# Reading an antibody interface on 4,4'-diapophytoene synthase

## A lysine on a helix

The most distinctive feature of this site is a lysine on a target helix, which the antibody's light chain surrounds with an acid, an amide and an aromatic ring. The target is 4,4'-diapophytoene synthase from Staphylococcus, and the binder is an antibody Fv made of a VH and a VL domain. Structures and outcomes alike are computed, not measured: they are what a structure prediction model expects, and real binding may differ.

Target sequence: MNQLERDYNHCHNIMKEHSKTFSYAFDFLDLKRKKAIWAIYAVCRIIDDSIDKYKDLEQLNGIARDLDVIYSDCDYIQAYQSDAAIMNALSNTLNTYSIPKKPFESLIQYVKEDLVLKEMKN

Starting design: VH: DVQLQESGPGLVKPSQSLSLTCSVTGYSITSVYPSSWIRQFPGNKLEWMGYIDYEGKKIFNPSLKSRFSITRDTSKNQFFLKLNSVTTEDTATYYCTREVHRISALDFWGQGTSVTVSS VL: DIQLTQTTSSLSASLGDRVTISCRASQDVNLYLNWYQQKPDGTVKLLIYYDDNLYSGVPSRFTASGSGRDYSLAISNLEQEDIATYFCQQNYDDAQTFGGGTKLEIK

Here is the predicted structure of the unmutated complex.
Amino acid sequence: MNQLERDYNHCHNIMKEHSKTFSYAFDFLDLKRKKAIWAIYAVCRIIDDSIDKYKDLEQLNGIARDLDVIYSDCDYIQAYQSDAAIMNALSNTLNTYSIPKKPFESLIQYVKEDLVLKEMKN
Amino acid sequence: DVQLQESGPGLVKPSQSLSLTCSVTGYSITSVYPSSWIRQFPGNKLEWMGYIDYEGKKIFNPSLKSRFSITRDTSKNQFFLKLNSVTTEDTATYYCTREVHRISALDFWGQGTSVTVSS
Amino acid sequence: DIQLTQTTSSLSASLGDRVTISCRASQDVNLYLNWYQQKPDGTVKLLIYYDDNLYSGVPSRFTASGSGRDYSLAISNLEQEDIATYFCQQNYDDAQTFGGGTKLEIK
Repeated sequence: MNQLERDYNHCHNIMKEHSKTFSYAFDFLDLKRKKAIWAIYAVCRIIDDSIDKYKDLEQLNGIARDLDVIYSDCDYIQAYQSDAAIMNALSNTLNTYSIPKKPFESLIQYVKEDLVLKEMKN
Repeated sequence: DVQLQESGPGLVKPSQSLSLTCSVTGYSITSVYPSSWIRQFPGNKLEWMGYIDYEGKKIFNPSLKSRFSITRDTSKNQFFLKLNSVTTEDTATYYCTREVHRISALDFWGQGTSVTVSS
Repeated sequence: DIQLTQTTSSLSASLGDRVTISCRASQDVNLYLNWYQQKPDGTVKLLIYYDDNLYSGVPSRFTASGSGRDYSLAISNLEQEDIATYFCQQNYDDAQTFGGGTKLEIK
């Protein structure tokens, strides 16, 4: 099994672990579309977990940087600052599907704002 | 600009070892790109020989495992092929290539170097 | 080992034609099927990766499709520069393999 297939399986396991019912909703799609959904879901999951687990801003900034790298079409990818399996799978998905970056950026911004509000409350 | 270039002897005698060098420019062999060797036999058949990834992990074609090795010199940005105990069946054109995990393909190839195994 | 069979070893076509090259795998390769062009001088270029994705800089007249075990490359509006041998390659297994190649000539 090659590394990219292992990366997509990682994304799939994240989706199944959090919602088996949601996973059933996509069984009718062809394999390539299912894999794309697994990658998108997994990215959203790690961003959203920062709210639920109150992780520091460094993790969110790492995700944001990795997204900037894969959307910039850069040939010199060094090492990811976040989950490399998720970012590799998403990068492959972007080669097939035009997935806008802005929804991910908006979610990251929402999580950052929520962390600031929680700090203000003590 | 990405470039890979093979170098080494074009003629090797049976039972000796074949050694080839791939010189890489335009990216670092320690970045996220595995380094691979491919050979093409007379009659056009292509054979994947193996790769070394950016962390030094190696995967070899099972048919070659006891004879074949890949090493690298990260300070020179080069990687190497060694094939022991060659026979005339190892006569081929040898290519070094870059693999890209996010596309699962070989996106840059060297020009190839012809190697003949003959008495 | 996953074997790839390109049943047509050579084919001849006219400028402007459309041709299709087939590749059949001995087992399901889960879309990990790539296409390469080898020019007569031996230079090799990636054309299509991961079933049907066009590599950067490759003309859009190259297309591909497939699923499971059956994959194909189509070349529309053939040009003189398309004289080459075309190879499929699977990268589903760690032990990658190639098809036997299909040589395209322009008559």

Residues are numbered sequentially along each chain as shown, not by an antibody scheme. The lysine is target Lys32. In the starting design VL Asp52 forms a salt bridge with it, VL Asn53 hydrogen-bonds to it, and VL Tyr50 packs against it. Nearby, VL CDR1 meets target Glu5 and Leu31, while VH reaches target Asp75, Tyr76 and Ser91. Each step below changes the parent, meaning the best design so far.

## The VH CDR3 loop and its VL neighbor

The first step is VH His101Arg. The histidine sits in CDR3 and packs on target Gln3. The substitution is predicted to be neutral, so the parent stands. Arg101 still packs on Gln3, adds Asn88, and forms a salt bridge with target Asp7. A likely reason for the small effect is that a long, flexible side chain at the surface gains little from one more charge pair.

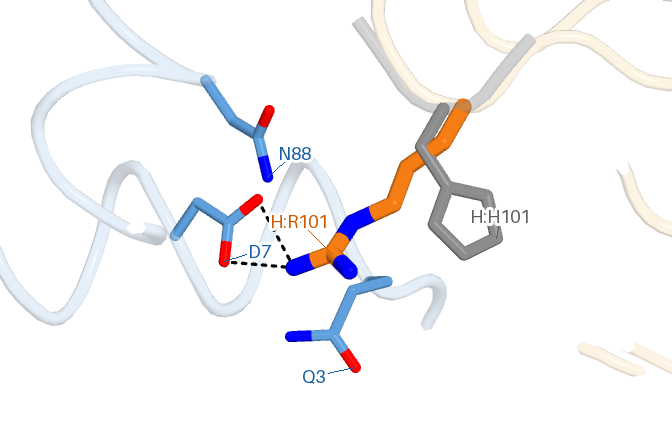
VH His101Arg with target Gln3, Asp7 and Asn88; the old side chain is gray, the new one orange and the target blue. Each close-up shows one of several predicted models, with close polar atoms joined by dashes; some don't hold up in repeat predictions, and the text doesn't count them.

The next step joins VH Ile103Ser/VL Asn91Ser. Ile103 only grazes target Asn92 and Asn95, while the backbone of VL Asn91 hydrogen-bonds to target Asn2. The pair is predicted to bind much more tightly and becomes the parent. Ser103 still touches Asn92 lightly, and Ser91 keeps the backbone hydrogen bond. Perhaps a small polar residue sits more easily than isoleucine beside the asparagines, but the two substitutions arrive together and neither can be credited alone.

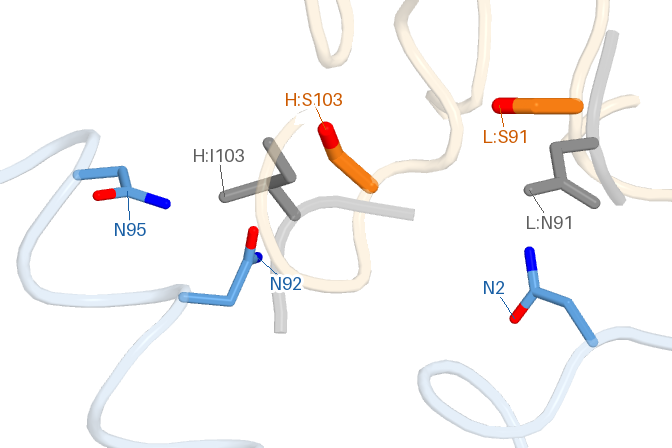
VH Ile103Ser and VL Asn91Ser with target Asn2, Asn92 and Asn95.

## VH CDR1 and the VL loops

Now come VH Val32Gly/VL Asn30Arg. Val32, in VH CDR1, packs on target Ile77; VL Asn30, in CDR1, hydrogen-bonds to target Lys35 through its backbone. Predicted binding is plainly improved, and both changes are carried forward. Gly32 merely brushes Ile77. Arg30 keeps the backbone bond, packs on target Glu5 and Leu31, and forms a salt bridge with Glu5, although it also lies near the like charge of Lys35. The new pairing with Glu5 is a plausible source of the gain, though the glycine's share is unknown.

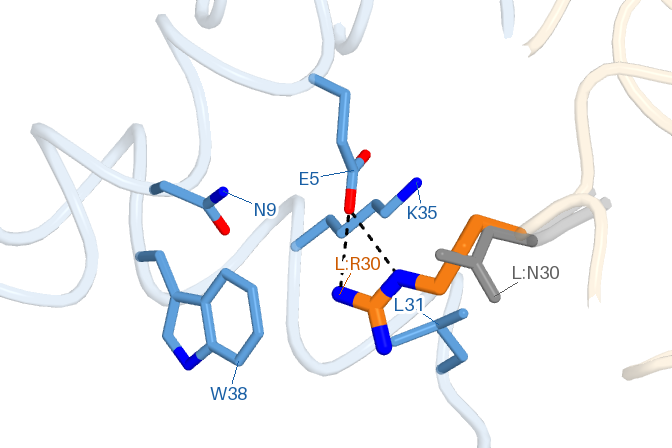
VL Asn30Arg with target residues including Glu5, Leu31 and Lys35.

VL Arg30Asn/Asn53Phe follows. It removes the arginine just described and replaces Asn53, a CDR2 residue that hydrogen-bonds to target Lys32 and Thr96 and packs on Thr96. Predicted affinity is much lower, and the parent is kept. Asn30 hydrogen-bonds to Glu5 but no longer offers it a positive charge; Phe53 packs on target Asn95 and makes neither of the old hydrogen bonds. Losing polar partners at both positions probably contributes, in proportions this step cannot separate.

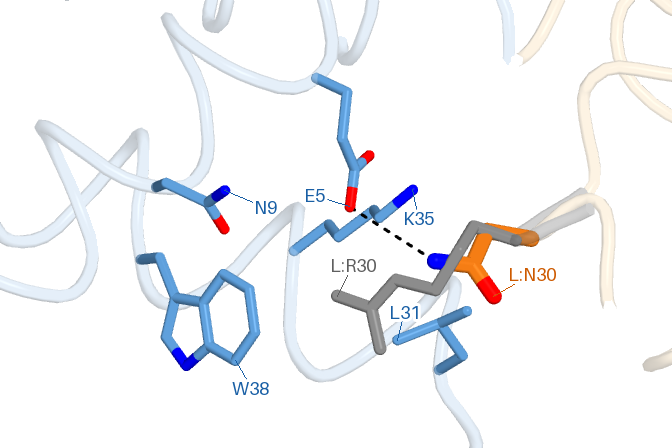
VL Arg30Asn with target residues including Glu5, Leu31 and Lys35.

## From VH CDR3 to VL CDR1

VH His101Arg returns, this time with VL Ser91Asn. In the current parent His101 has no steady target contact, and Ser91 holds target Asn2 through its backbone. Predicted binding is essentially unchanged, so the parent stays. Arg101 now hydrogen-bonds to the backbone of target Cys74 and packs on Ile77, a different set of partners from its first appearance. Asn91 keeps the backbone bond, which plausibly explains why swapping its side chain matters little.

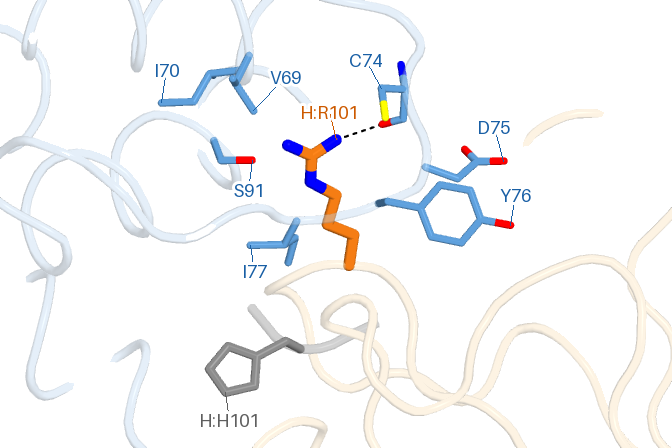
VH His101Arg, with the old binder laid onto the new pose, near target residues including Cys74, Asp75 and Ile77.

The next step is VL Arg30Glu/Leu31Tyr. Arg30 makes the salt bridge with target Glu5, and its neighbor VL Leu31 packs on target Leu31 and Lys32. The double substitution is predicted to impair binding severely and is dropped. The model settles on no reliable pose, so there are no new contacts to interpret. Glu30 would place a negative charge where Arg30 met Glu5, and repulsion is a reasonable suspect.

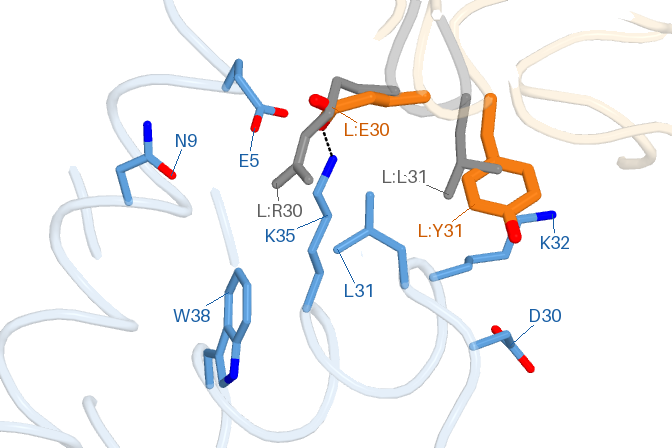
VL Arg30Glu and Leu31Tyr with target residues including Glu5, Leu31, Lys32 and Lys35.

VH Arg102Phe/VL Asn53Asp changes two well-connected residues. The side chain of Arg102 hydrogen-bonds to the backbone of target Cys74 and Tyr76 and to the side chains of Tyr80 and Ser91, and packs on Ser91. Asn53 bonds to Lys32 and Thr96. The combination is predicted to be neutral, and the parent remains. Phe102 only skims target Leu4 and Asn88, whereas Asp53 gains a salt bridge with Lys32 and keeps Thr96. That charge pair may offset some of the loss, but the contacts do not fully explain so even a result.

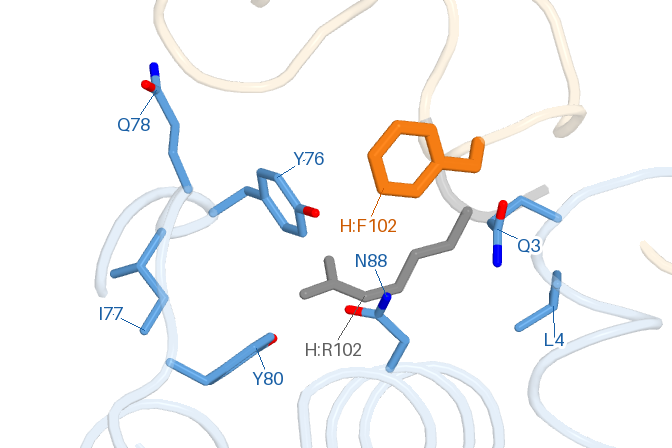
VH Arg102Phe with target residues including Leu4, Tyr76, Tyr80 and Asn88.

## The aromatic cluster and its surroundings

VL Tyr32, in CDR1, packs on target Asn2, Leu4 and Glu5, and its side chain hydrogen-bonds to both the backbone and side chain of Glu5. The step is VL Tyr32His/Ser91Trp, the second position being the one whose backbone holds Asn2. Predicted binding is greatly reduced, and neither change is kept. Again no dependable pose emerges. A smaller ring at 32 and a bulky one at 91 could both disturb the packing, but nothing here tells them apart.

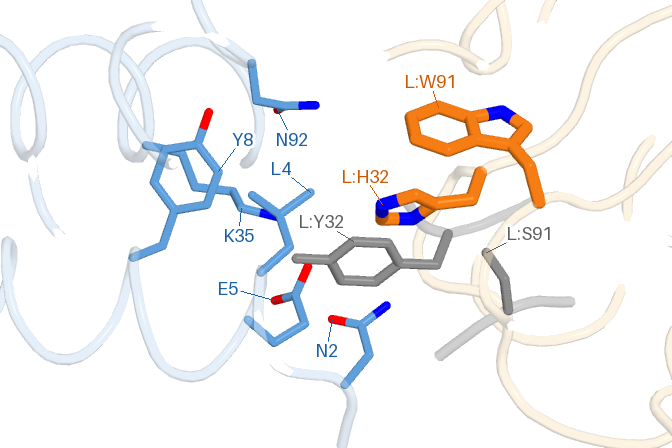
VL Tyr32His and Ser91Trp with target residues including Asn2, Leu4, Glu5 and Asn92.

VL Tyr50Phe/Asn53Gly moves to CDR2. Tyr50 hydrogen-bonds to target Lys32 through its backbone and packs on Lys32 and Asn92; Asn53 holds Lys32 and Thr96. The pair is predicted to bind far more weakly, leaving the parent in place. Phe50 keeps the backbone bond and Asn92 but loses its packing on Lys32, and Gly53 has no steady target contact. Glycine has no side chain to replace the amide, which is probably part of the cost.

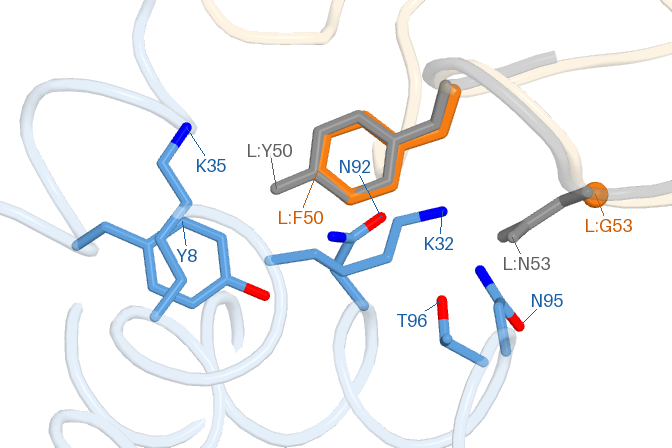
VL Tyr50Phe and Asn53Gly with target residues including Lys32, Asn92, Asn95 and Thr96.

With VH Glu99Asp/VL Val29Ile, neither original residue has a steady target contact. The step is predicted to be neutral, and the parent continues. Asp99 and Ile29 touch nothing steadily either. Both swaps preserve the residue's general character, acidic or greasy, so a small effect is unsurprising.

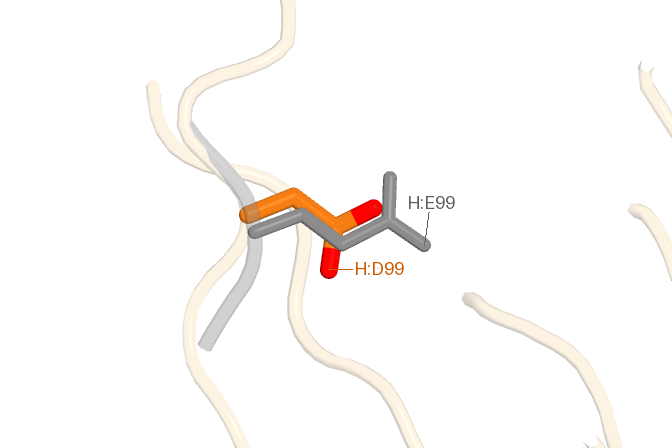
VH Glu99Asp, with no target residue close enough to be drawn.

VL Tyr49Ile tests a framework residue alone. Tyr49 packs on target Asn95. This substitution is predicted to be deleterious, plainly though not drastically, and the tyrosine is retained. Ile49 makes no steady target contact; it is smaller and lacks the aromatic ring, which likely accounts for the lost packing.

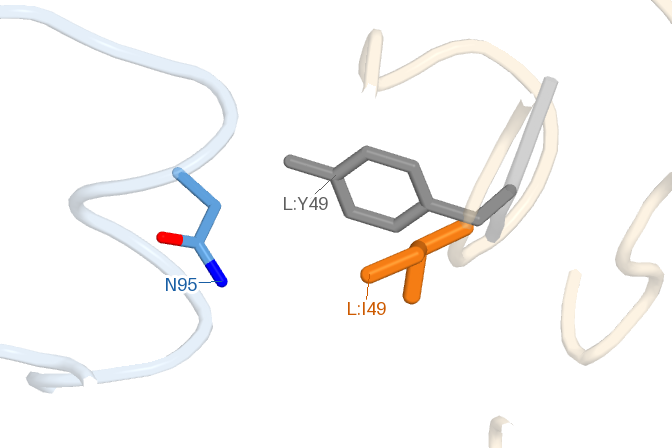
VL Tyr49Ile with target Asn95.

VL Asn53Glu/Ser91Asn revisits two positions. Asn53 again bonds to Lys32 and Thr96, and Ser91 to Asn2 through its backbone. Predicted affinity drops sharply, and the parent is unchanged. Yet Glu53 forms a salt bridge with Lys32 and keeps Thr96, and Asn91 keeps its backbone bond. The local contacts therefore do not explain the result. Elsewhere VL Tyr49 loses its packing on Asn95, so the longer acid may fit less well than its charge suggests.

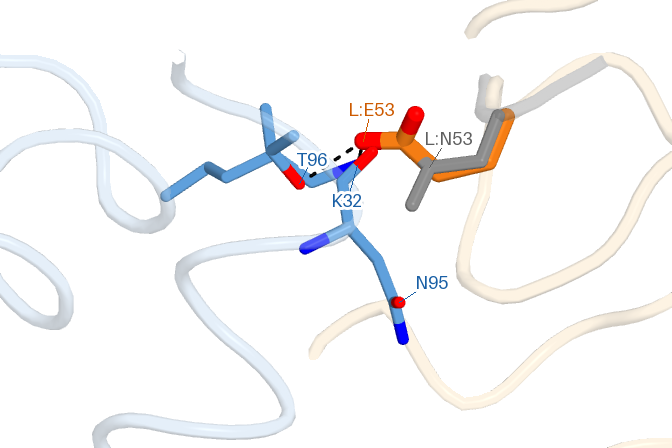
VL Asn53Glu with target Lys32, Asn95 and Thr96.

VL Tyr32Trp stands alone. The tyrosine has the same contacts with Asn2, Leu4 and Glu5 as before. The design is predicted to bind more tightly, by a plain margin, and Trp32 enters the parent. It packs on the same three residues plus target Tyr8, and keeps a hydrogen bond to the Glu5 side chain while giving up the one to its backbone. The larger aromatic surface is the likely benefit.

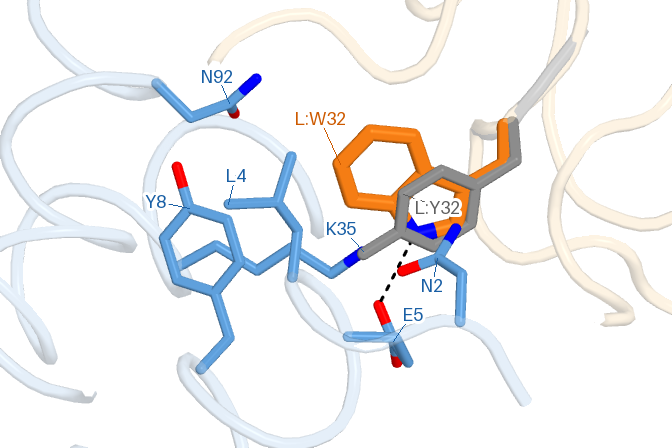
VL Tyr32Trp with target residues including Asn2, Leu4, Glu5 and Tyr8.

## The framework tyrosine and VL CDR1

VH Ser104Ile/VL Tyr49Val comes next. Ser104, in CDR3, lightly touches target Asn2 and Leu4; Tyr49 packs on Asn95. Predicted binding is reduced to a plain degree, and the parent holds. Ile104 packs on both Asn2 and Leu4, but Val49 has no steady contact. Added greasy packing on one side apparently does not make up for losing the ring on the other.

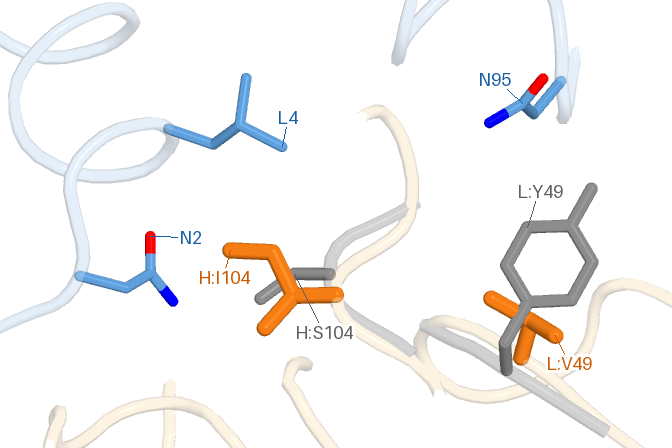
VH Ser104Ile and VL Tyr49Val with target Asn2, Leu4 and Asn95.

VL Leu31Val/Tyr49Gln changes two packing residues: Leu31 against target Leu31 and Lys32, and Tyr49 against Asn95. The pair is predicted to impair binding badly and is not adopted. Val31 keeps Lys32 but loses target Leu31, and Gln49 makes no steady contact. Shorter or non-aromatic replacements seem to leave both surfaces less well covered.

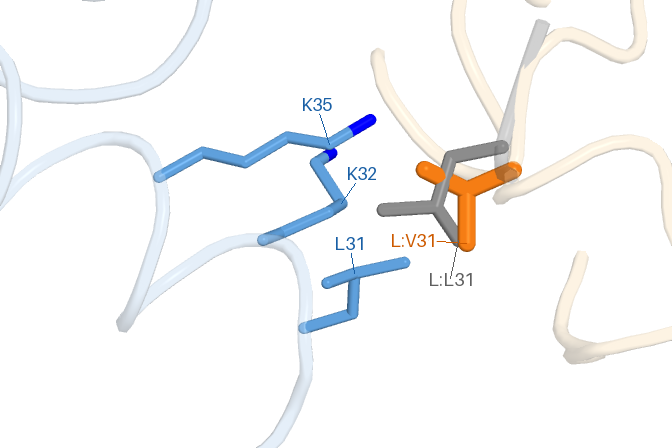
VL Leu31Val with target Leu31, Lys32 and Lys35.

In VL Trp32Tyr/Asn53Ile, Trp32 packs on Asn2, Leu4, Glu5 and Tyr8, and Asn53 bonds to Lys32 and Thr96. Predicted affinity is much lower, so both original residues stay. Tyr32 regains its bond to the Glu5 backbone but loses Tyr8, while Ile53 packs on Asn95 and cannot hydrogen-bond through its side chain. Both losses may count.

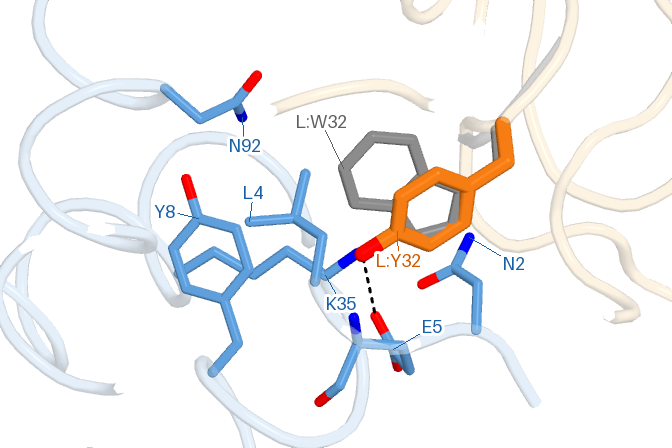
VL Trp32Tyr with target residues including Asn2, Leu4, Glu5 and Tyr8.

Finally, VL Leu31Ile isolates the residue that packs on target Leu31 and Lys32. It is predicted to bind more weakly, by a plain margin, and leucine remains. Ile31 keeps Lys32 but not target Leu31. The two side chains are equally greasy, so the difference in shape is the likelier cause.

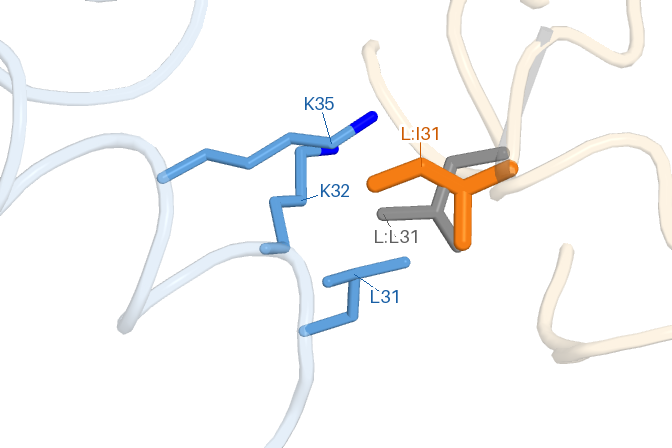
VL Leu31Ile with target Leu31, Lys32 and Lys35.

## The finished interface

The best design is the parent left after this last step. It carries VH Val32Gly and Ile103Ser with VL Asn30Arg, Tyr32Trp and Asn91Ser, and is predicted to bind much more tightly than the starting design.

Final design: VH: DVQLQESGPGLVKPSQSLSLTCSVTGYSITSGYPSSWIRQFPGNKLEWMGYIDYEGKKIFNPSLKSRFSITRDTSKNQFFLKLNSVTTEDTATYYCTREVHRSSALDFWGQGTSVTVSS VL: DIQLTQTTSSLSASLGDRVTISCRASQDVRLWLNWYQQKPDGTVKLLIYYDDNLYSGVPSRFTASGSGRDYSLAISNLEQEDIATYFCQQSYDDAQTFGGGTKLEIK

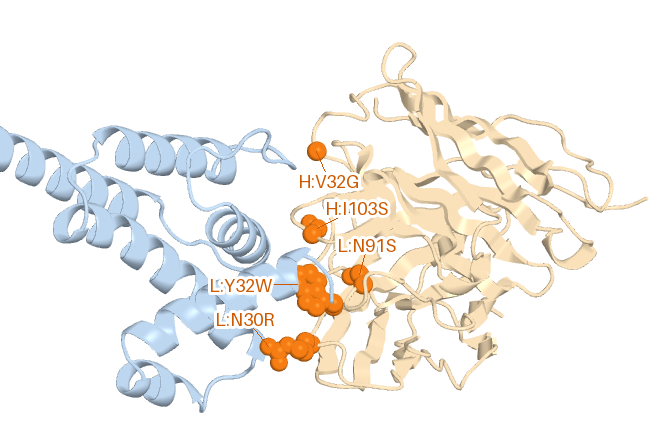
The whole complex, target pale blue and binder pale orange, with side chains that differ from the start as orange spheres.

## What this target wants from a binder

The predictions favor a light chain that covers the target's helices with specific shapes. At VL 32 they favor a large aromatic residue, tryptophan over tyrosine, against Asn2, Leu4, Glu5 and Tyr8. At VL 31 they favor leucine; isoleucine alone is worse. At VL 49 they favor tyrosine against Asn95, since isoleucine alone costs binding and valine and glutamine also fare poorly in pairs.

Around the charges, arginine at VL 30 suits Glu5, though it was never tested alone, and an acid there looks risky. Near Lys32, VL 53 seems to need a compact polar side chain: asparagine serves well and aspartate is tolerated in one pair, while glutamate, glycine and greasy residues all appear in much weaker designs. VL Tyr50 and Asp52 also meet Lys32, but the former was changed only in company and the latter never.

VL 91 works through its backbone, so serine and asparagine look interchangeable, while tryptophan is best avoided. On the heavy chain, serine at 103 is a reasonable choice with its credit still shared, and position 101 accepts histidine or arginine. Arg102 makes many contacts, yet its replacement in one pair cost nothing overall, a reminder that a long list of contacts does not prove a residue essential.